Biochemist: The target is a bacterial EfeO-type cupredoxin-like domain-containing protein, with this sequence: MRRLLLGAAVAAALLAACGGEEAPPAVGTPVTSATIRALPGLRFDQRQLTVAAGQAITVVLDNQEQGVPHNFTVWRDRTMQERIAGSDDCTGPCQEAVVVPPLPAGRYYFNCTIHPAEMRGDYIVR

The starting binder is a nanobody, numbered sequentially along its chain: QVQLQESGGGLVQAGGSLRLSCAASGSGFSILAAGWYRQAPGKQREFVAISQGDFKYYAGSVKGRFTISRDNAKNTVYLQMNSLEPEDTAVYYCNVYIGITKYWGQGTQVTVSA

Backbone model:
Amino acid sequence: MRRLLLGAAVAAALLAACGGEEAPPAVGTPVTSATIRALPGLRFDQRQLTVAAGQAITVVLDNQEQGVPHNFTVWRDRTMQERIAGSDDCTGPCQEAVVVPPLPAGRYYFNCTIHPAEMRGDYIVR
Amino acid sequence: QVQLQESGGGLVQAGGSLRLSCAASGSGFSILAAGWYRQAPGKQREFVAISQGDFKYYAGSVKGRFTISRDNAKNTVYLQMNSLEPEDTAVYYCNVYIGITKYWGQGTQVTVSA
């Protein structure tokens, strides 16, 4: 009803009148810390984190899946050849924290290394 | 070389309070993130709290009772523990991140009697 006003303009801009534009950038303001939840059914509650370039980032894994071990691990890309940082495993309900080192702007990858097919997403540094 | 010294542990009755300290020795560094873990006899180490800047996160079992804080001038991290319960009995370990390196303390015993 009323909020549409400015939101409509944003959507139009996303259709990228800018021709040839890269894929839309990560949504949201880059954060310097984040919480990501592991939920019943081998799921993260987020498929993307957007974090500040050039700063260390604290990520808390809040494992809410009782009886199931999870971790949060960041990789250079989806080939999983270069591990950047990762939490210890913990069997839910539990929490673990990891401090991800400062990274240059770019698209990185995160997953749970125990359930890599089900639990993954983009770690966007900008 | 950074060394962590924990203090403030001890024996306290249920309902009481303790304040743990974790002092990082040395100079020329800043603590980027700091946290507390604990390990009860026969159990695995468990997360208690973490802080980075204004961001703080607490384990559900301690939220509302424990407060993590820090004195940047002294490079010291604190854990204020209120309304202590026997289930809080454990060795408490601080950890800090300086640069990308994680450091652990030696632990301080907290014992909460009924």
């Amino acid at each position: 009803m009323r909020r549409l006003l400015l939101g409509a303009a944003v959507a139009a801009a996303l259709l990228a009148a800018c021709g040839g534009e890269e894929a839309p950038p990560a949504v949201g303001t880059p954060v310097t810390s984040a919480t990501i939840r592991a939920l019943p059914g081998l799921r993260f509650d987020q498929r993307q984190l957007t974090v500040a370039a050039g700063q260390a980032i604290t990520v808390v894994l809040d494992n809410q899946e009782q009886g199931v071990p999870h971790n949060f691990t960041v990789w250079r890309d989806r080939t999983m050849q270069e591990r950047i940082a990762g939490s210890d495993d913990c069997t839910g309900p539990c929490q673990e924290a990891v401090v991800v080192p400062p990274l240059p702007a770019g698209r990185y990858y995160f997953n749970c290394t125990i359930h890599p097919a089900e639990m993954r997403g983009d770690y966007i540094v900008r | 070389q950074v060394q962590l010294q924990e203090s403030g542990g001890g024996l306290v009755q249920a309902g009481g309070s303790l304040r743990l300290s974790c002092a990082a020795s040395g100079s020329g560094f800043s603590i980027l993130a700091a946290g507390w873990y604990r390990q009860a006899p026969g159990k695995q180490r468990e997360f208690v709290a973490i802080s980075q800047g204004d961001f703080k996160y607490y384990a559900g079992s301690v939220k509302g009772r424990f407060t993590i804080s820090r004195d940047n001038a002294k490079n010291t991290v604190y854990l204020q523990m209120n309304s202590l319960e026997p289930e809080d009995t454990a060795v408490y370990y601080c950890n800090v991140y300086i640069g990308i390196t994680k450091y652990w303390g030696q632990g301080t015993q907290v014992t909460v009697s009924a």

Structural biologist: However plausible, the structures and binding effects here are computed, not measured.

Biochemist: The first step pairs F55D with Y97E. The binder's F55, in CDR2, rests on target S33, T58 and V60, and its Y97, in CDR3, on target V99. Good or bad for binding?

Structural biologist: Very bad, by prediction, and no reliable pose emerges. Carboxylates probably suit these partly nonpolar surfaces poorly, though either swap could be responsible.

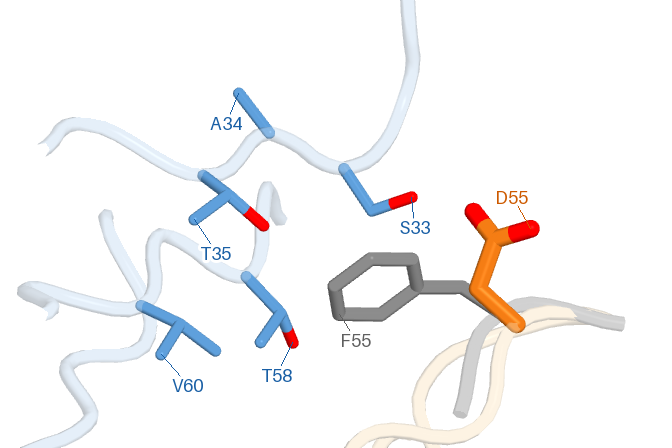
F55D overlaid on the earlier pose near target S33, T58 and V60, with the old side chain gray, the new one orange and target residues blue. Only one of the repeated predictions is pictured each time, with dashes for its possible hydrogen bonds; a bond that most other predictions lack is treated as absent in the text.

Biochemist: In CDR2, the binder's Y57 lies against target T35, V60 and D62, hydrogen-bonding to D62. Suppose Y57M is introduced. What happens?

Structural biologist: Binding would probably weaken greatly. Methionine still reaches target T35 and V60 but loses D62 entirely, suggesting that the tyrosine's hydroxyl matters alongside its ring.

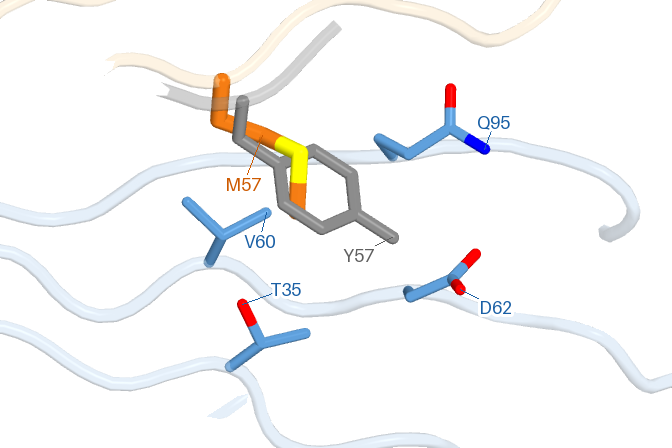
Y57M beside target T35, V60 and D62.

Biochemist: In CDR1, L32 contacts target A56, while A33 grazes target T58 and V99. Do L32N and A33V together disrupt association?

Structural biologist: Yes, in the model. The valine meets target V99, but the asparagine hardly reaches target A56. The binder's framework Y37 also loses its hydrogen bond to target E96, and its Q52 stops packing against target T58. Added polarity or bulk may unsettle the fit.

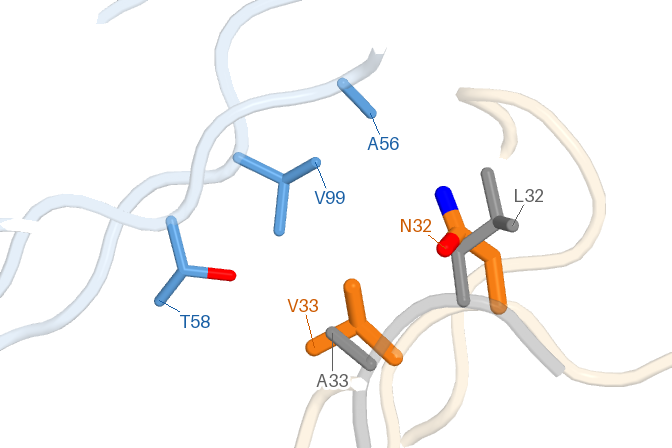
L32N and A33V near target A56, T58 and V99.

Biochemist: F55L replaces the ring lying on target S33, T58 and V60. Good or bad?

Structural biologist: Predicted to be bad. Leucine keeps only target S33, and the binder's Y57 slips off target T35. Hydrophobicity alone seems no substitute for a broad, flat ring.

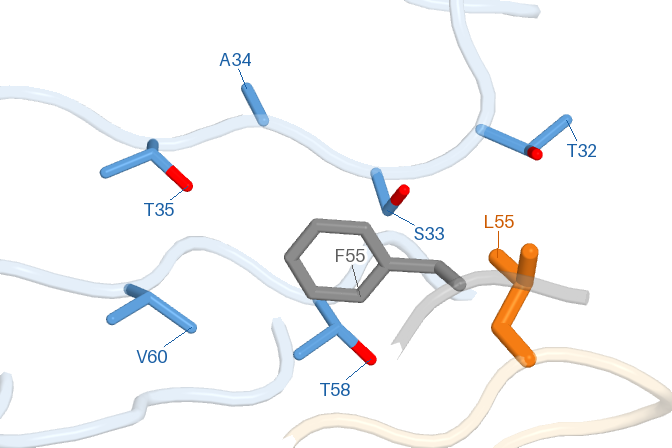
F55L beside target S33, T35, T58 and V60.

Biochemist: In CDR3, Y97 sits on target V99 and I100 on target P101. Suppose we have Y97R with I100E?

Structural biologist: Binding would likely fall steeply. Arginine still leans on target V99, but glutamate only brushes target P101. Valine and proline side chains offer charges no partner, which may explain the loss.

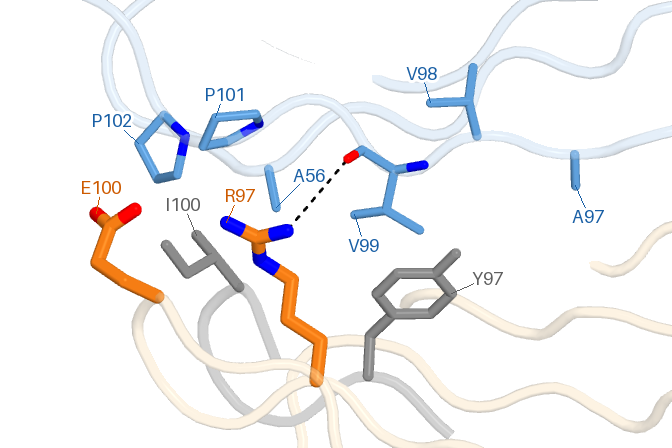
Y97R and I100E near target V99 and P101.

Biochemist: Do Y97V and I100Y, replacing those same contacts with target V99 and P101, disrupt association?

Structural biologist: Yes, it is predicted to weaken. Valine retains target V99, and tyrosine covers target P101 and P102. The contacts alone don't explain the decline.

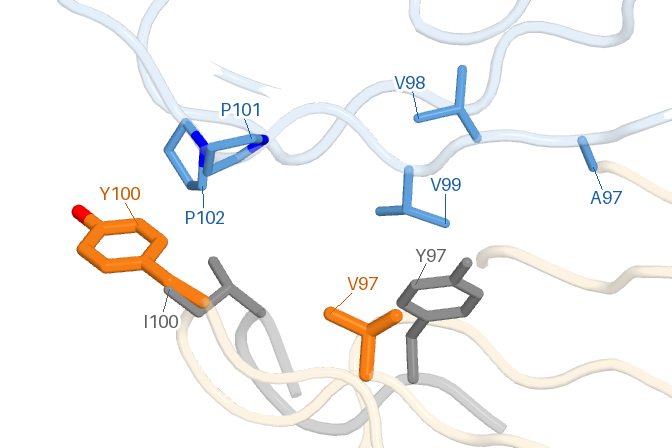
Y97V and I100Y beside target V99, P101 and P102.

Biochemist: Next come A59M, where the CDR2 alanine skims target Q95, and Y97F, where the tyrosine rests on target V99. Good or bad?

Structural biologist: Good, the predictions say, and this becomes the incumbent, with both swaps carried forward. Methionine still only skims target Q95, while phenylalanine contacts target V98 and V99. The binder's L32 and I100 now also meet target V99, and its Y37 packs against target E96, although its F55 leaves target T58. Removing the hydroxyl may let a nonpolar cluster close around V99, but neither swap can claim the credit alone.

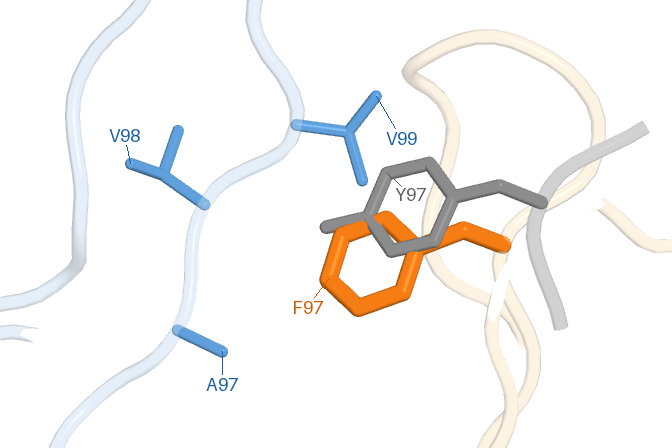
Y97F beside target A97, V98 and V99.

Biochemist: In this incumbent, Y57 holds target T35, V60 and D62, and I100 touches target V99 and P101. Suppose Y57G and I100P are introduced?

Structural biologist: Binding would probably be much weaker, and the pose changes. Glycine just grazes target T58, and proline makes no lasting contact. Stripping packing from two loops at once likely leaves too little to hold the original orientation.

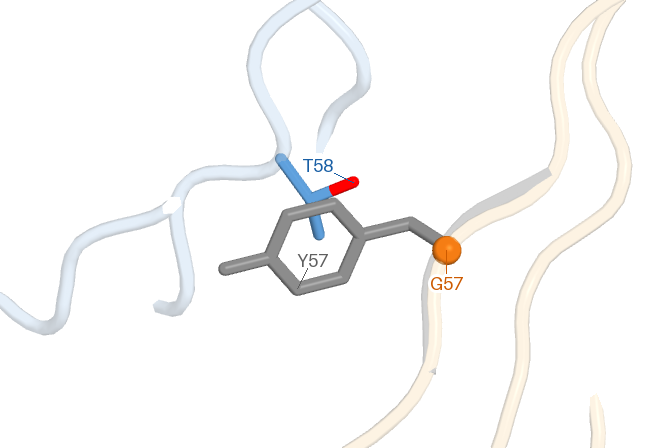
Y57G near target T58, with the previous binder overlaid on the new pose.

Biochemist: F55 now rests on target S33 and V60. Does F55T disrupt association?

Structural biologist: Yes, severely in the model. Threonine scarcely reaches target T32 and S33. The binder's Y57 loses target D62, hydrogen bond included, and its L32 loses target A56. The ring at 55 may help seat the rest of the interface.

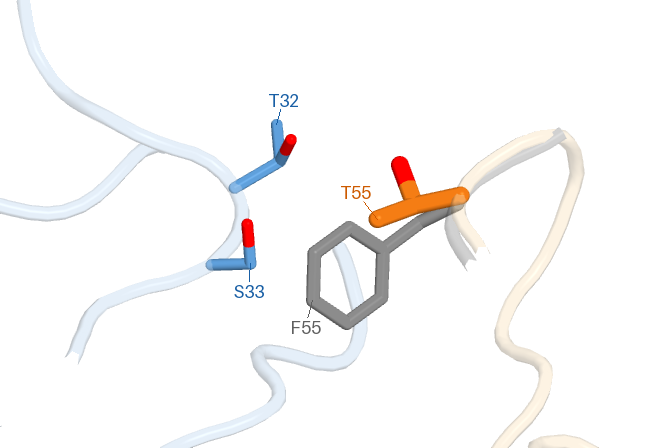
F55T near target T32 and S33, with the previous binder overlaid on the new pose.

Biochemist: In CDR2, Q52 packs against target T58 and hydrogen-bonds to its side chain and backbone. Is Q52R good or bad?

Structural biologist: Good, by prediction, so R52 enters the incumbent. Arginine keeps a hydrogen bond to target T58, lies against target T32, and bonds to the backbones of target T32 and A56. Its length and multiple donors probably let it bridge these loop carbonyls. That apparently outweighs the packing lost between binder L32 and target A56, and between binder Y37 and target E96.

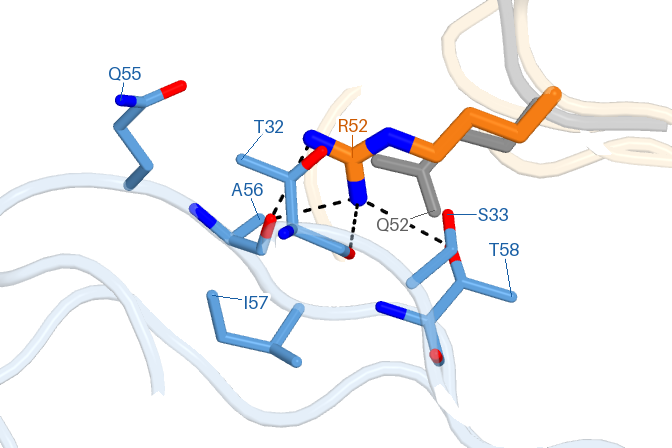
Q52R among target T32, A56 and T58.

Biochemist: L32 now contacts target V99, and M59 grazes target Q95. Suppose L32V and M59Y are introduced together?

Structural biologist: Binding would probably weaken. Valine touches target A56 and V99, while tyrosine stays marginal at target Q95. The binder even gains packing on target T58, E96 and V98, so the contacts don't account for this result.

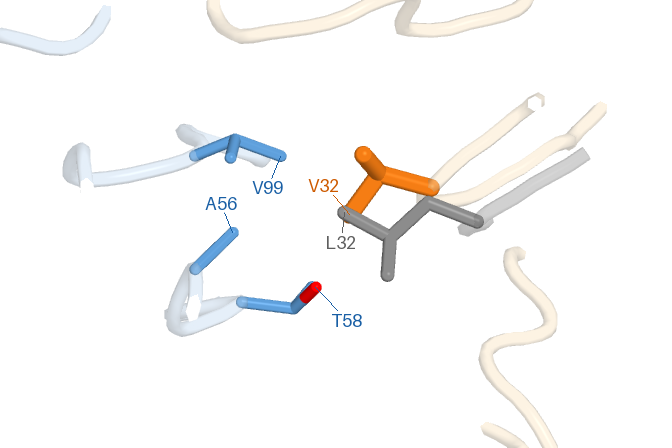
L32V near target A56, T58 and V99.

Biochemist: Does F55K, replacing the ring on target S33 and V60, disrupt association?

Structural biologist: Yes, the predicted loss is large. Lysine only brushes target S33. The binder's R52 shifts too, trading its backbone bonds with target T32 and A56 for ones with target A34 and T58. A flexible, charged chain seems unable to cover the valine as the ring does.

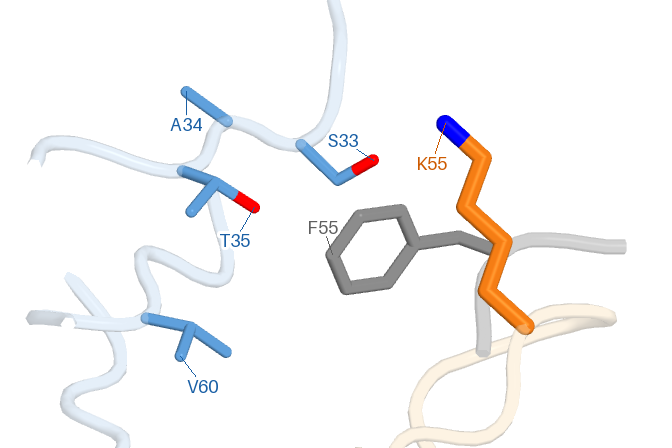
F55K near target S33, A34 and V60.

Biochemist: And F55I, in place of those same contacts with target S33 and V60? Good or bad?

Structural biologist: Very bad, as modelled. Isoleucine hardly meets target S33 and misses V60. It is nonpolar, so shape and reach are the likely problem.

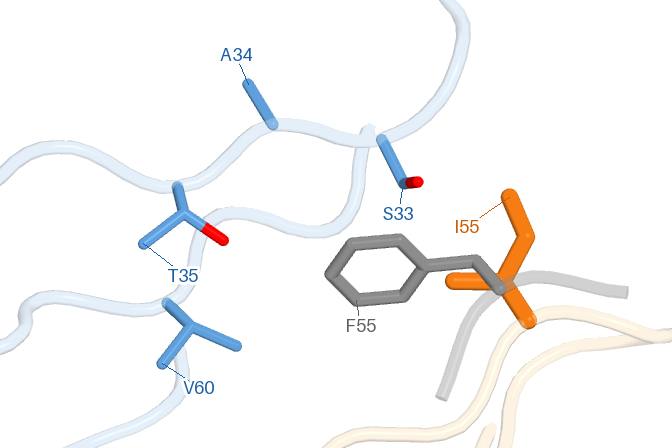
F55I near target S33 and V60.

Biochemist: R52 bonds to target T32, A56 and T58, and F97 sits on target V99. Suppose R52Q comes with F97W?

Structural biologist: Binding would likely decline. Glutamine bonds to target A56 and T58 but misses T32. Tryptophan contacts target V98 and V99, while the binder's L32 and I100 lose V99. Giving up arginine fits the earlier comparison, so the larger ring may crowd its neighbors but can't be judged separately.

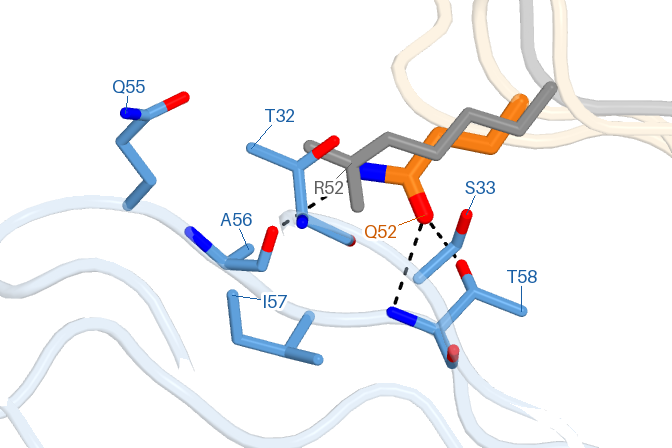
R52Q among target T32, A56 and T58.

Biochemist: The binder's K56, in CDR2, has no consistent target contact. Does K56T disrupt association?

Structural biologist: No, predicted association is about the same, and the incumbent keeps its lysine. Threonine makes no lasting contact either, which probably explains the tolerance.

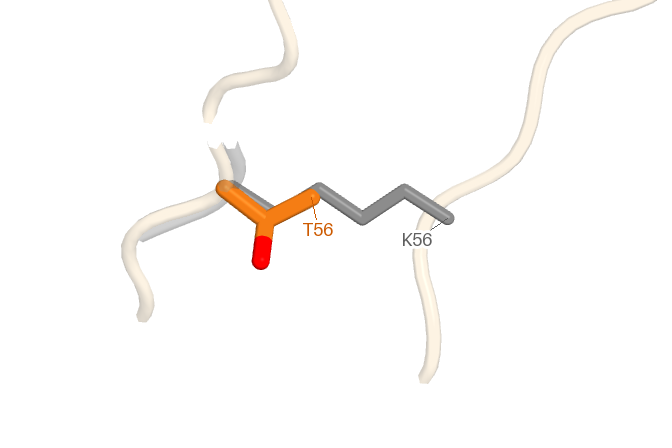
K56T, with no target residue close enough to be drawn.

Biochemist: F97G removes the ring resting on target V99. Good or bad?

Structural biologist: Very bad in the predictions, with no dependable pose. Glycine presumably leaves a gap in the nonpolar cluster and may loosen CDR3.

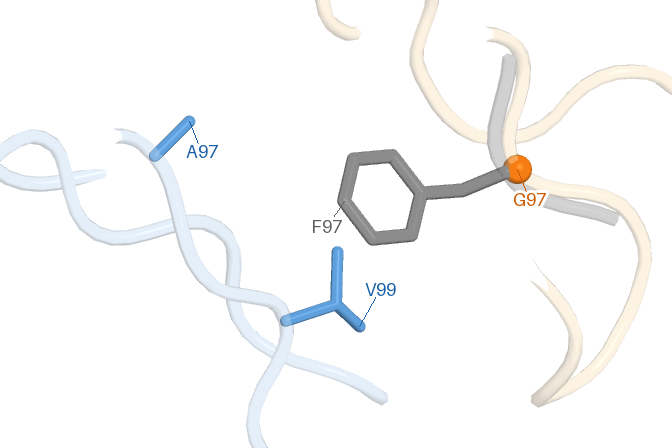
F97G overlaid on the earlier pose near target A97 and V99.

Biochemist: Which design comes out best overall?

Structural biologist: The incumbent carrying Q52R, A59M and Y97F. It is predicted to bind better than the start, with a confidently modelled interface: QVQLQESGGGLVQAGGSLRLSCAASGSGFSILAAGWYRQAPGKQREFVAISRGDFKYYMGSVKGRFTISRDNAKNTVYLQMNSLEPEDTAVYYCNVFIGITKYWGQGTQVTVSA

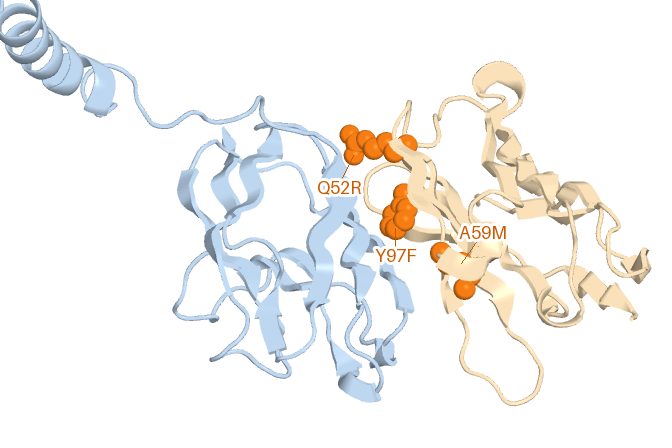
The final complex, with the target pale blue, the binder pale orange and the side chains that differ from the start as orange spheres.

Biochemist: So what does this target want from a binder?

Structural biologist: The predictions favor two aromatic rings in CDR2, lying across the target's strands. Phenylalanine at 55 covers target S33 and V60, and every replacement tried fares worse. Tyrosine at 57 covers target T35 and V60 and offers a hydroxyl to target D62. At 52 they favor arginine, a long donor that reaches target T58 and the backbones of T32 and A56.

Around target V99 and P101, they favor nonpolar side chains: the binder's L32, F97 and I100. Its framework Y37 bonds to target E96 and its F47 rests on target Q95, though neither is varied here. Binder position 56 tolerates threonine, and methionine's contribution at 59 remains uncertain.

The predictions argue against aliphatic, polar or charged replacements at binder position 55, losing the tyrosine at 57, glycine at 97, and paired charges at 97 and 100. Extra contacts alone don't guarantee better predicted binding.